Mutating a nanobody against a NifU N-terminal domain protein

The starting design is a 126-residue nanobody (VHH), and the modelling cannot say with any confidence how it sits on its target. That target is a NIF system FeS cluster assembly NifU N-terminal domain-containing protein from the Nitrospinae/Tectomicrobia group, possibly just one domain of it. Every structure and outcome here comes from computation, with nothing measured at the bench.

Target sequence: MTPAFVDAHHYSETVLGHIAEPHNVGAIERPDAVGRGTNPSCGDEVTLYLRFEGERVAEAKMEILGCGAITASMSALTDMAGGKTAEELMAITPEQIAEHLGGLPRHKRHCAQLAQRVLRDALKDRA

Starting nanobody: EVQLVESGGGLVQAGDSLRLSCTASGRTSDILNVAWFRQAPGKEREFVSVINLVSGRTDYADSVRGRFSISADSAKNTVYLQMNSLKPEDTAVYYCAVTESYLVELPPPESQISHWGQGTQVTVSS

Folding the sequences together gives this model.
Amino acid sequence: MTPAFVDAHHYSETVLGHIAEPHNVGAIERPDAVGRGTNPSCGDEVTLYLRFEGERVAEAKMEILGCGAITASMSALTDMAGGKTAEELMAITPEQIAEHLGGLPRHKRHCAQLAQRVLRDALKDRA
Amino acid sequence: EVQLVESGGGLVQAGDSLRLSCTASGRTSDILNVAWFRQAPGKEREFVSVINLVSGRTDYADSVRGRFSISADSAKNTVYLQMNSLKPEDTAVYYCAVTESYLVELPPPESQISHWGQGTQVTVSS
Repeated sequence: MTPAFVDAHHYSETVLGHIAEPHNVGAIERPDAVGRGTNPSCGDEVTLYLRFEGERVAEAKMEILGCGAITASMSALTDMAGGKTAEELMAITPEQIAEHLGGLPRHKRHCAQLAQRVLRDALKDRA
Repeated sequence: EVQLVESGGGLVQAGDSLRLSCTASGRTSDILNVAWFRQAPGKEREFVSVINLVSGRTDYADSVRGRFSISADSAKNTVYLQMNSLKPEDTAVYYCAVTESYLVELPPPESQISHWGQGTQVTVSS
């Protein structure tokens, strides 16, 4: 018997919501920071755009070509970024991203790690 | 790997209905969209319909809108294309196709298709 399409039994309601309607999709025309990352194993490609007002994030947006779990991780990350300083952003862990999502299956936790790496890449010249 | 098997094609008369099935097997848990494309003899393959398996959103080519309906039975890993009021110009090989990536817009361009089925022939006689 083949498995079901999207494996809803292994994703939280929060993850499924982000997969169905990702938050903050798009680019920022004049961003203050841009981060990029890929996962060569599955071909994920992620770009994060940040705009600051003063020391705090005013806008976070992302473009993504990737699976549901990386989409949900980046969607959650853009929500978490609002109002934070660069220092506060650097403190966000993959575990906090996964917790925000209500958990991730063990085999998908690398998606939260990729999201964190993309965030760190965006901040490499700012912190 | 993902394998896609189409079925339900055949020879019918104009005005008839036909239901195509696309059943996925293998590593299917990351499939996000399932689409139908078709290719008539001497023509380029064209988009027919797509369904997003998480949101349930659908889209259709203008030539089939109102006549064709796409649906999914995720428990069976199967997507259906109900084709009503068939016309001779619907004659084509119909291909099931999937994406494993989030799509910014629908319909999916062929460049975002990760796997194709073998195709099933639909012939509509006048």

Residues are numbered sequentially along each chain, not by an antibody scheme. Each design adds one mutation to the incumbent, meaning the best nanobody so far.

The first design is S29L, in CDR1. Next to the starting nanobody, it is predicted to bind the target worse. Neither version has a reliable placement, so there are no trustworthy contacts to explain why leucine does less well than serine.

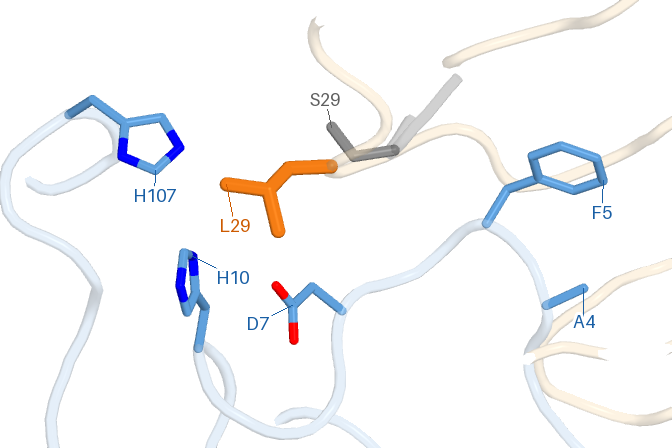
S29L near target A4, F5, D7, H10 and H107, with the old side chain in gray, the new one in orange and target residues in blue. Throughout, dashed lines are the polar contacts of just the one model drawn; the discussion ignores those that don't recur across predictions.

G26R is also in CDR1, and its predicted binding trails that of the incumbent. A flexible glycine becomes a long, positively charged arginine, but the docking is uncertain both before and after, so I can't tie the loss to any contact. The starting design stays.

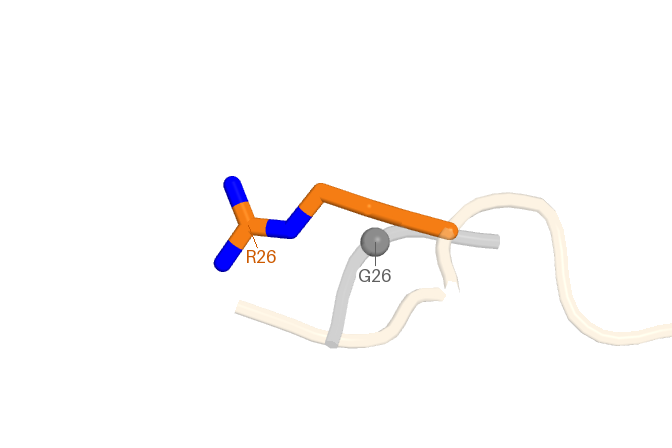
G26R, with no target residue close enough to be drawn.

For V54Y, in CDR2, the computed change in binding is a large increase. With valine there is no dependable pose, whereas the tyrosine rests against target P3, L16, I19 and A20, the last three on a helix. That patch is nonpolar, and my inference is that a broad aromatic ring covers it in a way the short, branched valine cannot. V54Y becomes the incumbent.

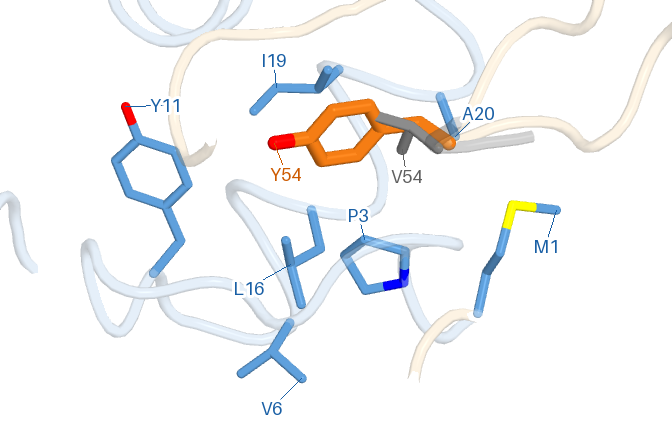
V54Y with target M1, P3, V6, Y11, L16, I19 and A20.

Here's my read on the prediction for D30E, in CDR1: a loss in affinity. Binder D30 hydrogen-bonds to target H9 and forms a salt bridge with target K108, and glutamate keeps both interactions. Elsewhere, binder Y102 loses its packing against target V25. Fitting an extra methylene between the same partners may nudge the nanobody out of position. D30 stays.

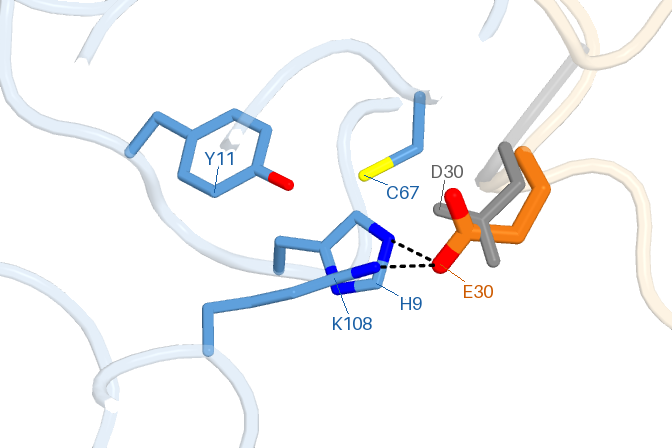
D30E with target H9, Y11, C67 and K108.

In silico, L32F in CDR1 should lower affinity for the target. The leucine only grazes target I19, G66, C67 and G68, while phenylalanine packs properly against I19, C67 and G68. Binder Y54 also picks up target V6. However, binder V34 comes off target F5, and binder L53 loses both its packing and its backbone hydrogen bond with target A4. The ring seems to improve the local fit at the expense of the grip on the target's N-terminal loop, and it is not kept.

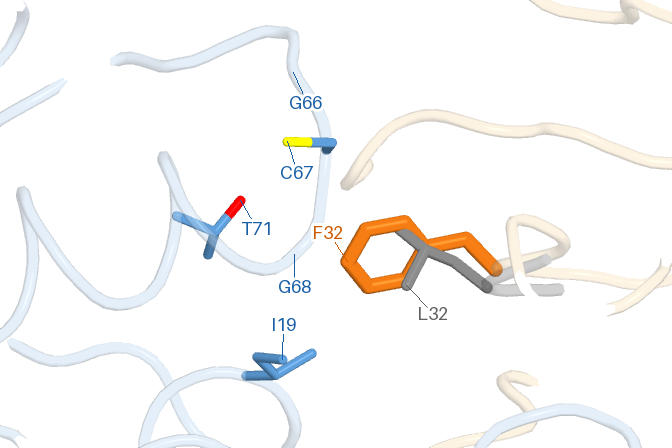
L32F with target I19, G66, C67, G68 and T71.

With V34H, in CDR1, modelled affinity for the target decreases sharply. Valine packs against the ring of target F5, whereas histidine hardly touches it. A compact hydrocarbon side chain is a natural partner for phenylalanine, and the larger, more polar imidazole probably suits neither the space nor its greasy character. V34 stays.

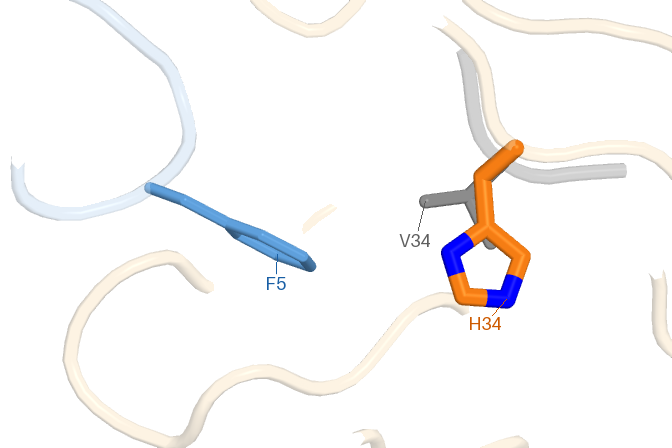
V34H with target F5.

Next to the incumbent, the D30W variant is predicted to bind far worse. Aspartate's links to target H9 and K108 give way to a complex that can no longer be placed reliably. Tryptophan is bulky and has no negative charge to offer the lysine, and either feature could be responsible.

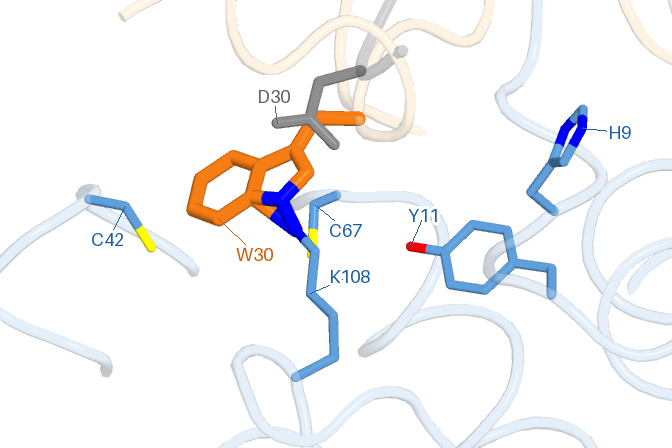
D30W with target H9, Y11, C42, C67 and K108.

Predicted binding by the S29G variant surpasses that of the incumbent. The contacts don't explain this: serine packs against target A8 and H9 and hydrogen-bonds to H9, while glycine merely brushes both. One possibility is that glycine's backbone freedom lets CDR1 settle more comfortably around the neighbouring binder D30, something the earlier leucine would not offer. The incumbent is now S29G/V54Y.

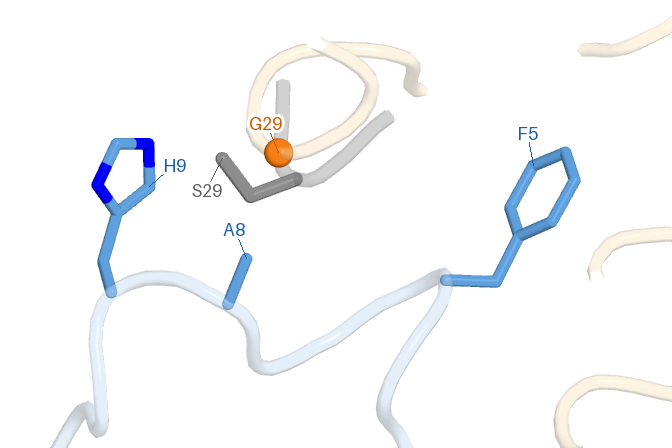
S29G with target F5, A8 and H9.

For D30Q, the computed change in binding is a large decrease. Where aspartate engages target H9 and K108, glutamine leaves the nanobody without a convincing pose. Glutamine is about the size of glutamate, which kept both partners in the previous incumbent, so the missing charge is the likelier culprit.

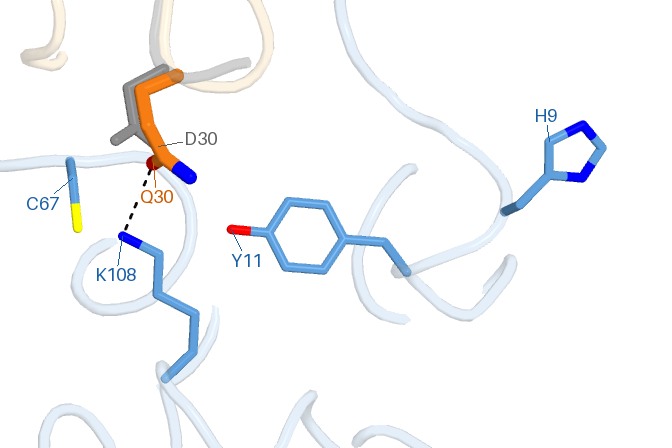
D30Q with target H9, Y11, C67 and K108.

My read on D30N is a large predicted loss in affinity. Asparagine is nearly the same shape as aspartate and can still make hydrogen bonds, but it cannot form the salt bridge to target K108, and again the docking becomes uncertain. Taken together, these substitutions suggest that binder position 30 needs a negative charge first and a short reach second. D30 is retained.

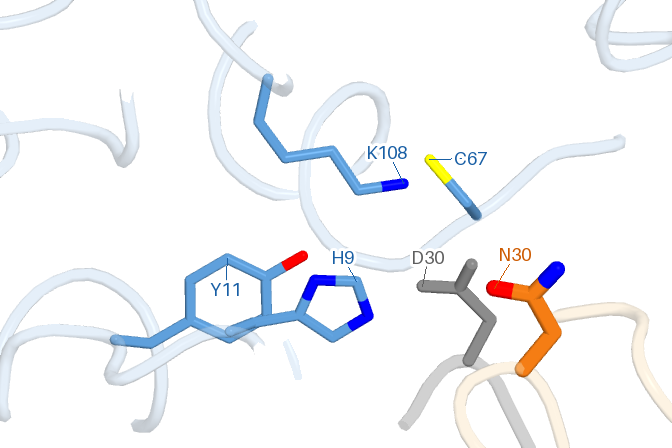
D30N with target H9, Y11, C67 and K108.

In silico, Y54W should lower affinity a great deal. The incumbent's tyrosine lies against target L16, I19 and A20, and with tryptophan no reliable pose remains. Being aromatic is evidently not enough here. I suspect the fused indole is too wide for a patch that valine is too small to cover. Y54 stays.

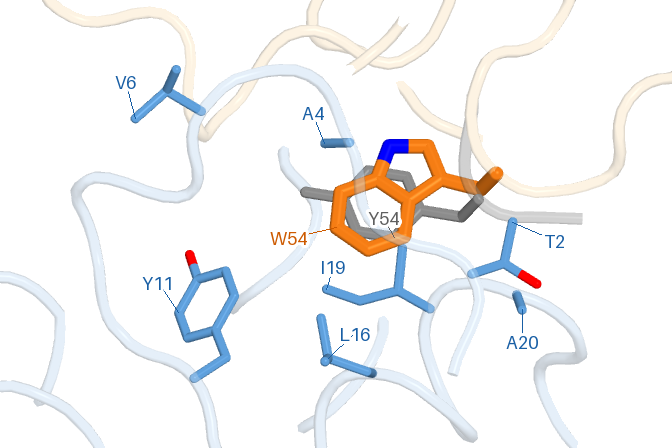
Y54W with target T2, A4, V6, Y11, L16, I19 and A20.

The L32Q variant's predicted affinity for the target decreases. Leucine's light contact with target I19 and G66 to G68 is exchanged for a hydrogen bond to the backbone of target G66. An amide has to shed water to enter an interface, and the new bond may not repay that cost. Leucine stays, having outperformed both a bulkier and a more polar replacement.

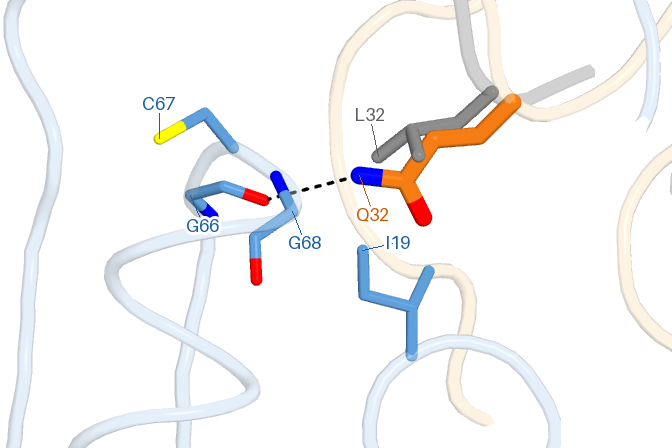
L32Q with target I19, G66, C67 and G68.

Next to the incumbent, the Y54F variant is expected to bind about equally well. Phenylalanine covers target L16, I19 and A20 as tyrosine does, and also packs against target P3. This suggests that the six-membered ring does the work and the hydroxyl matters little. With no clear gain, the incumbent keeps its tyrosine.

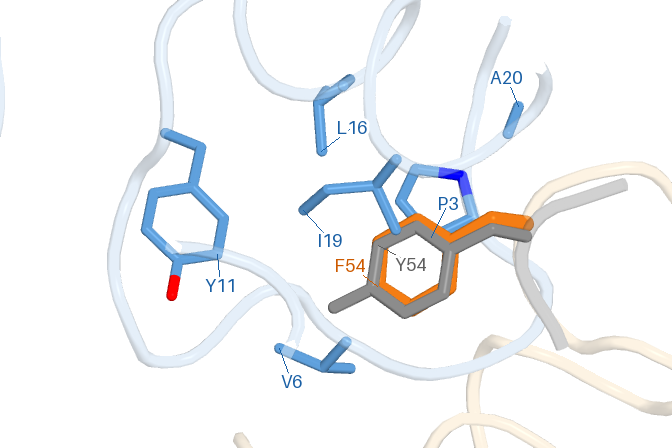
Y54F with target P3, V6, Y11, L16, I19 and A20.

Y102R is in CDR3, and its modelled binding falls far behind that of the incumbent. The tyrosine packs against target P22, I64 and T71 while its backbone hydrogen-bonds to the backbone of target G66. Arginine preserves that bond but trades the ring's contacts for packing on target V25, and elsewhere binder T28 gains contact with target F5. A flexible, charged side chain is probably a poor substitute for a ring on this mostly nonpolar surface. Y102 stays.

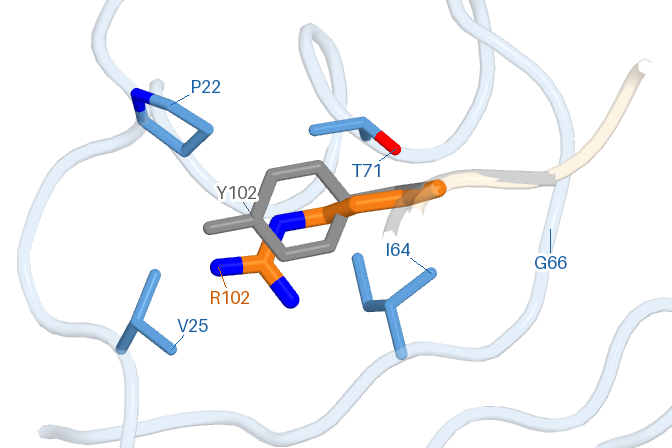
Y102R with target P22, V25, I64, G66 and T71.

For E100D, in CDR3, the computed change in binding is a large decrease. Glutamate only skims target G66 and C67, yet shortening it by one methylene leaves the complex without a dependable pose. Such faint contacts don't account for the result. Binder E100 might help hold CDR3 in shape, though that is a guess, and it is retained.

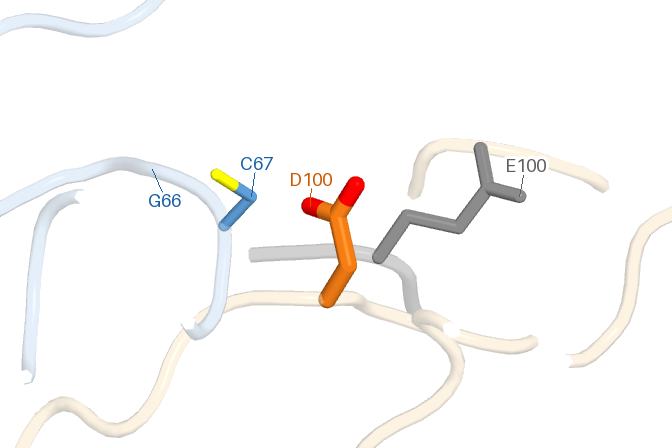
E100D with target G66 and C67.

My read on S101K, in CDR3, is a predicted gain in affinity. Serine packs against target L65 and G66. Lysine keeps that packing, adds hydrogen bonds to the backbone of target C42 and G43, and forms a salt bridge with target D44. Its long chain appears to carry a positive charge out to a spot serine cannot reach, where backbone carbonyls and a carboxylate can receive it. S101K joins the incumbent.

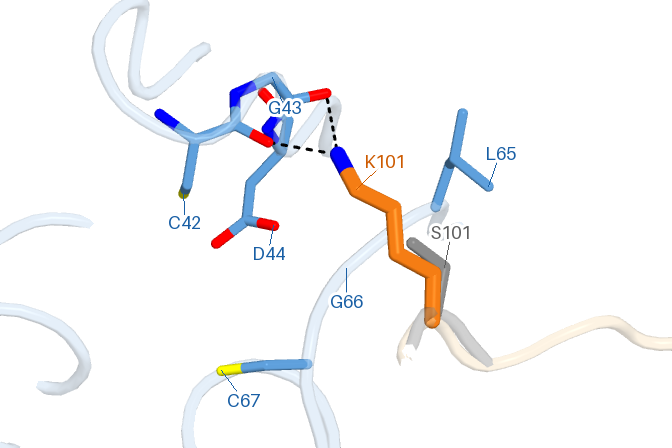
S101K with target C42, G43, D44, L65, G66 and C67.

In silico, S55G in CDR2 should lower affinity for the target. Serine sits against target A20, and glycine scarcely reaches it. Binder R57 also loses its salt bridge with target E21, and new packing between binder V104 and target V25 apparently fails to compensate. Removing the side chain may loosen CDR2 where it meets the end of the target helix. S55 stays.

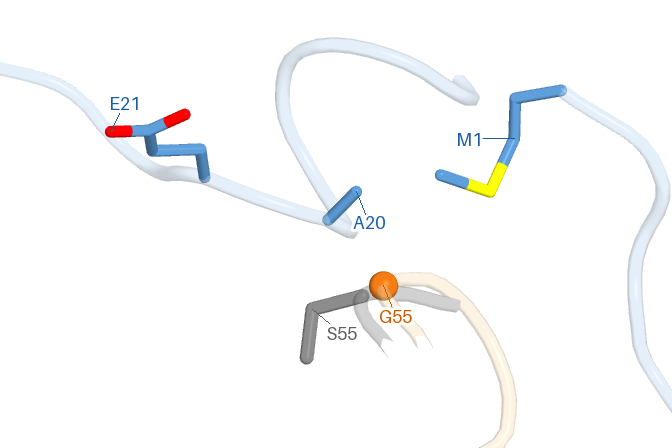
S55G with target M1, A20 and E21.

The best design overall is S29G/V54Y/S101K. It has a confidently modelled interface and is predicted to bind far better than the starting nanobody.

Final nanobody: EVQLVESGGGLVQAGDSLRLSCTASGRTGDILNVAWFRQAPGKEREFVSVINLYSGRTDYADSVRGRFSISADSAKNTVYLQMNSLKPEDTAVYYCAVTEKYLVELPPPESQISHWGQGTQVTVSS

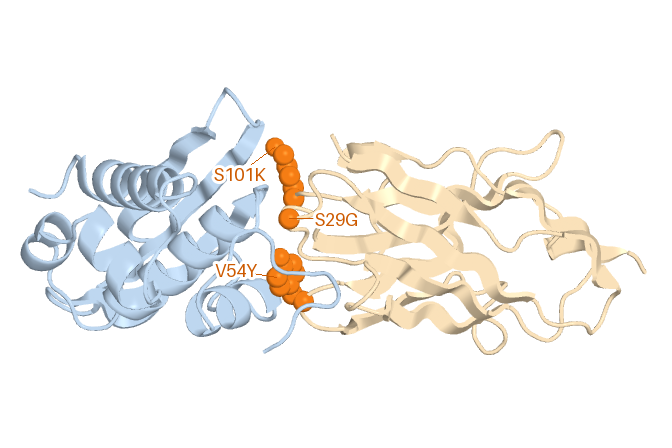
The whole final complex, with the target in pale blue, the binder in pale orange and the side chains that differ from the start as orange spheres.

So what does this target want from a binder? On its nonpolar surfaces, the predictions favor well-sized hydrophobic groups. Binder position 54 does best with tyrosine or phenylalanine against target P3, L16, I19 and A20. Binder Y102 covers target P22, V25, I64 and T71 in the final model, with a backbone bond to target G66. Target F5 is surrounded by binder I31, V34 and L53 together with framework residues A24, S74, N77 and V79, while binder L53, S74 and N77 also hydrogen-bond to the target backbone on either side of it. Of that group only position 34 is tested, and it strongly prefers valine to histidine.

Among the polar contacts, the predictions favor complementary charges with the proper reach: aspartate at binder 30 for target H9 and K108, and lysine at binder 101 for target C42 to D44. Binder R57 pairs with target E21, though it is not itself mutated. In supporting roles, the preferred binder residues are glycine at 29, leucine at 32, serine at 55 and glutamate at 100.

The predictions argue against neutralizing or lengthening the binder's D30, putting valine or tryptophan at 54, replacing V34 with histidine or Y102 with arginine, shortening E100, or trimming S55 to glycine. They also caution against judging a mutation by its own contacts alone, since extra packing or a new hydrogen bond at binder 32 comes with weaker predicted binding, while giving up a hydrogen bond at binder 29 comes with a predicted gain.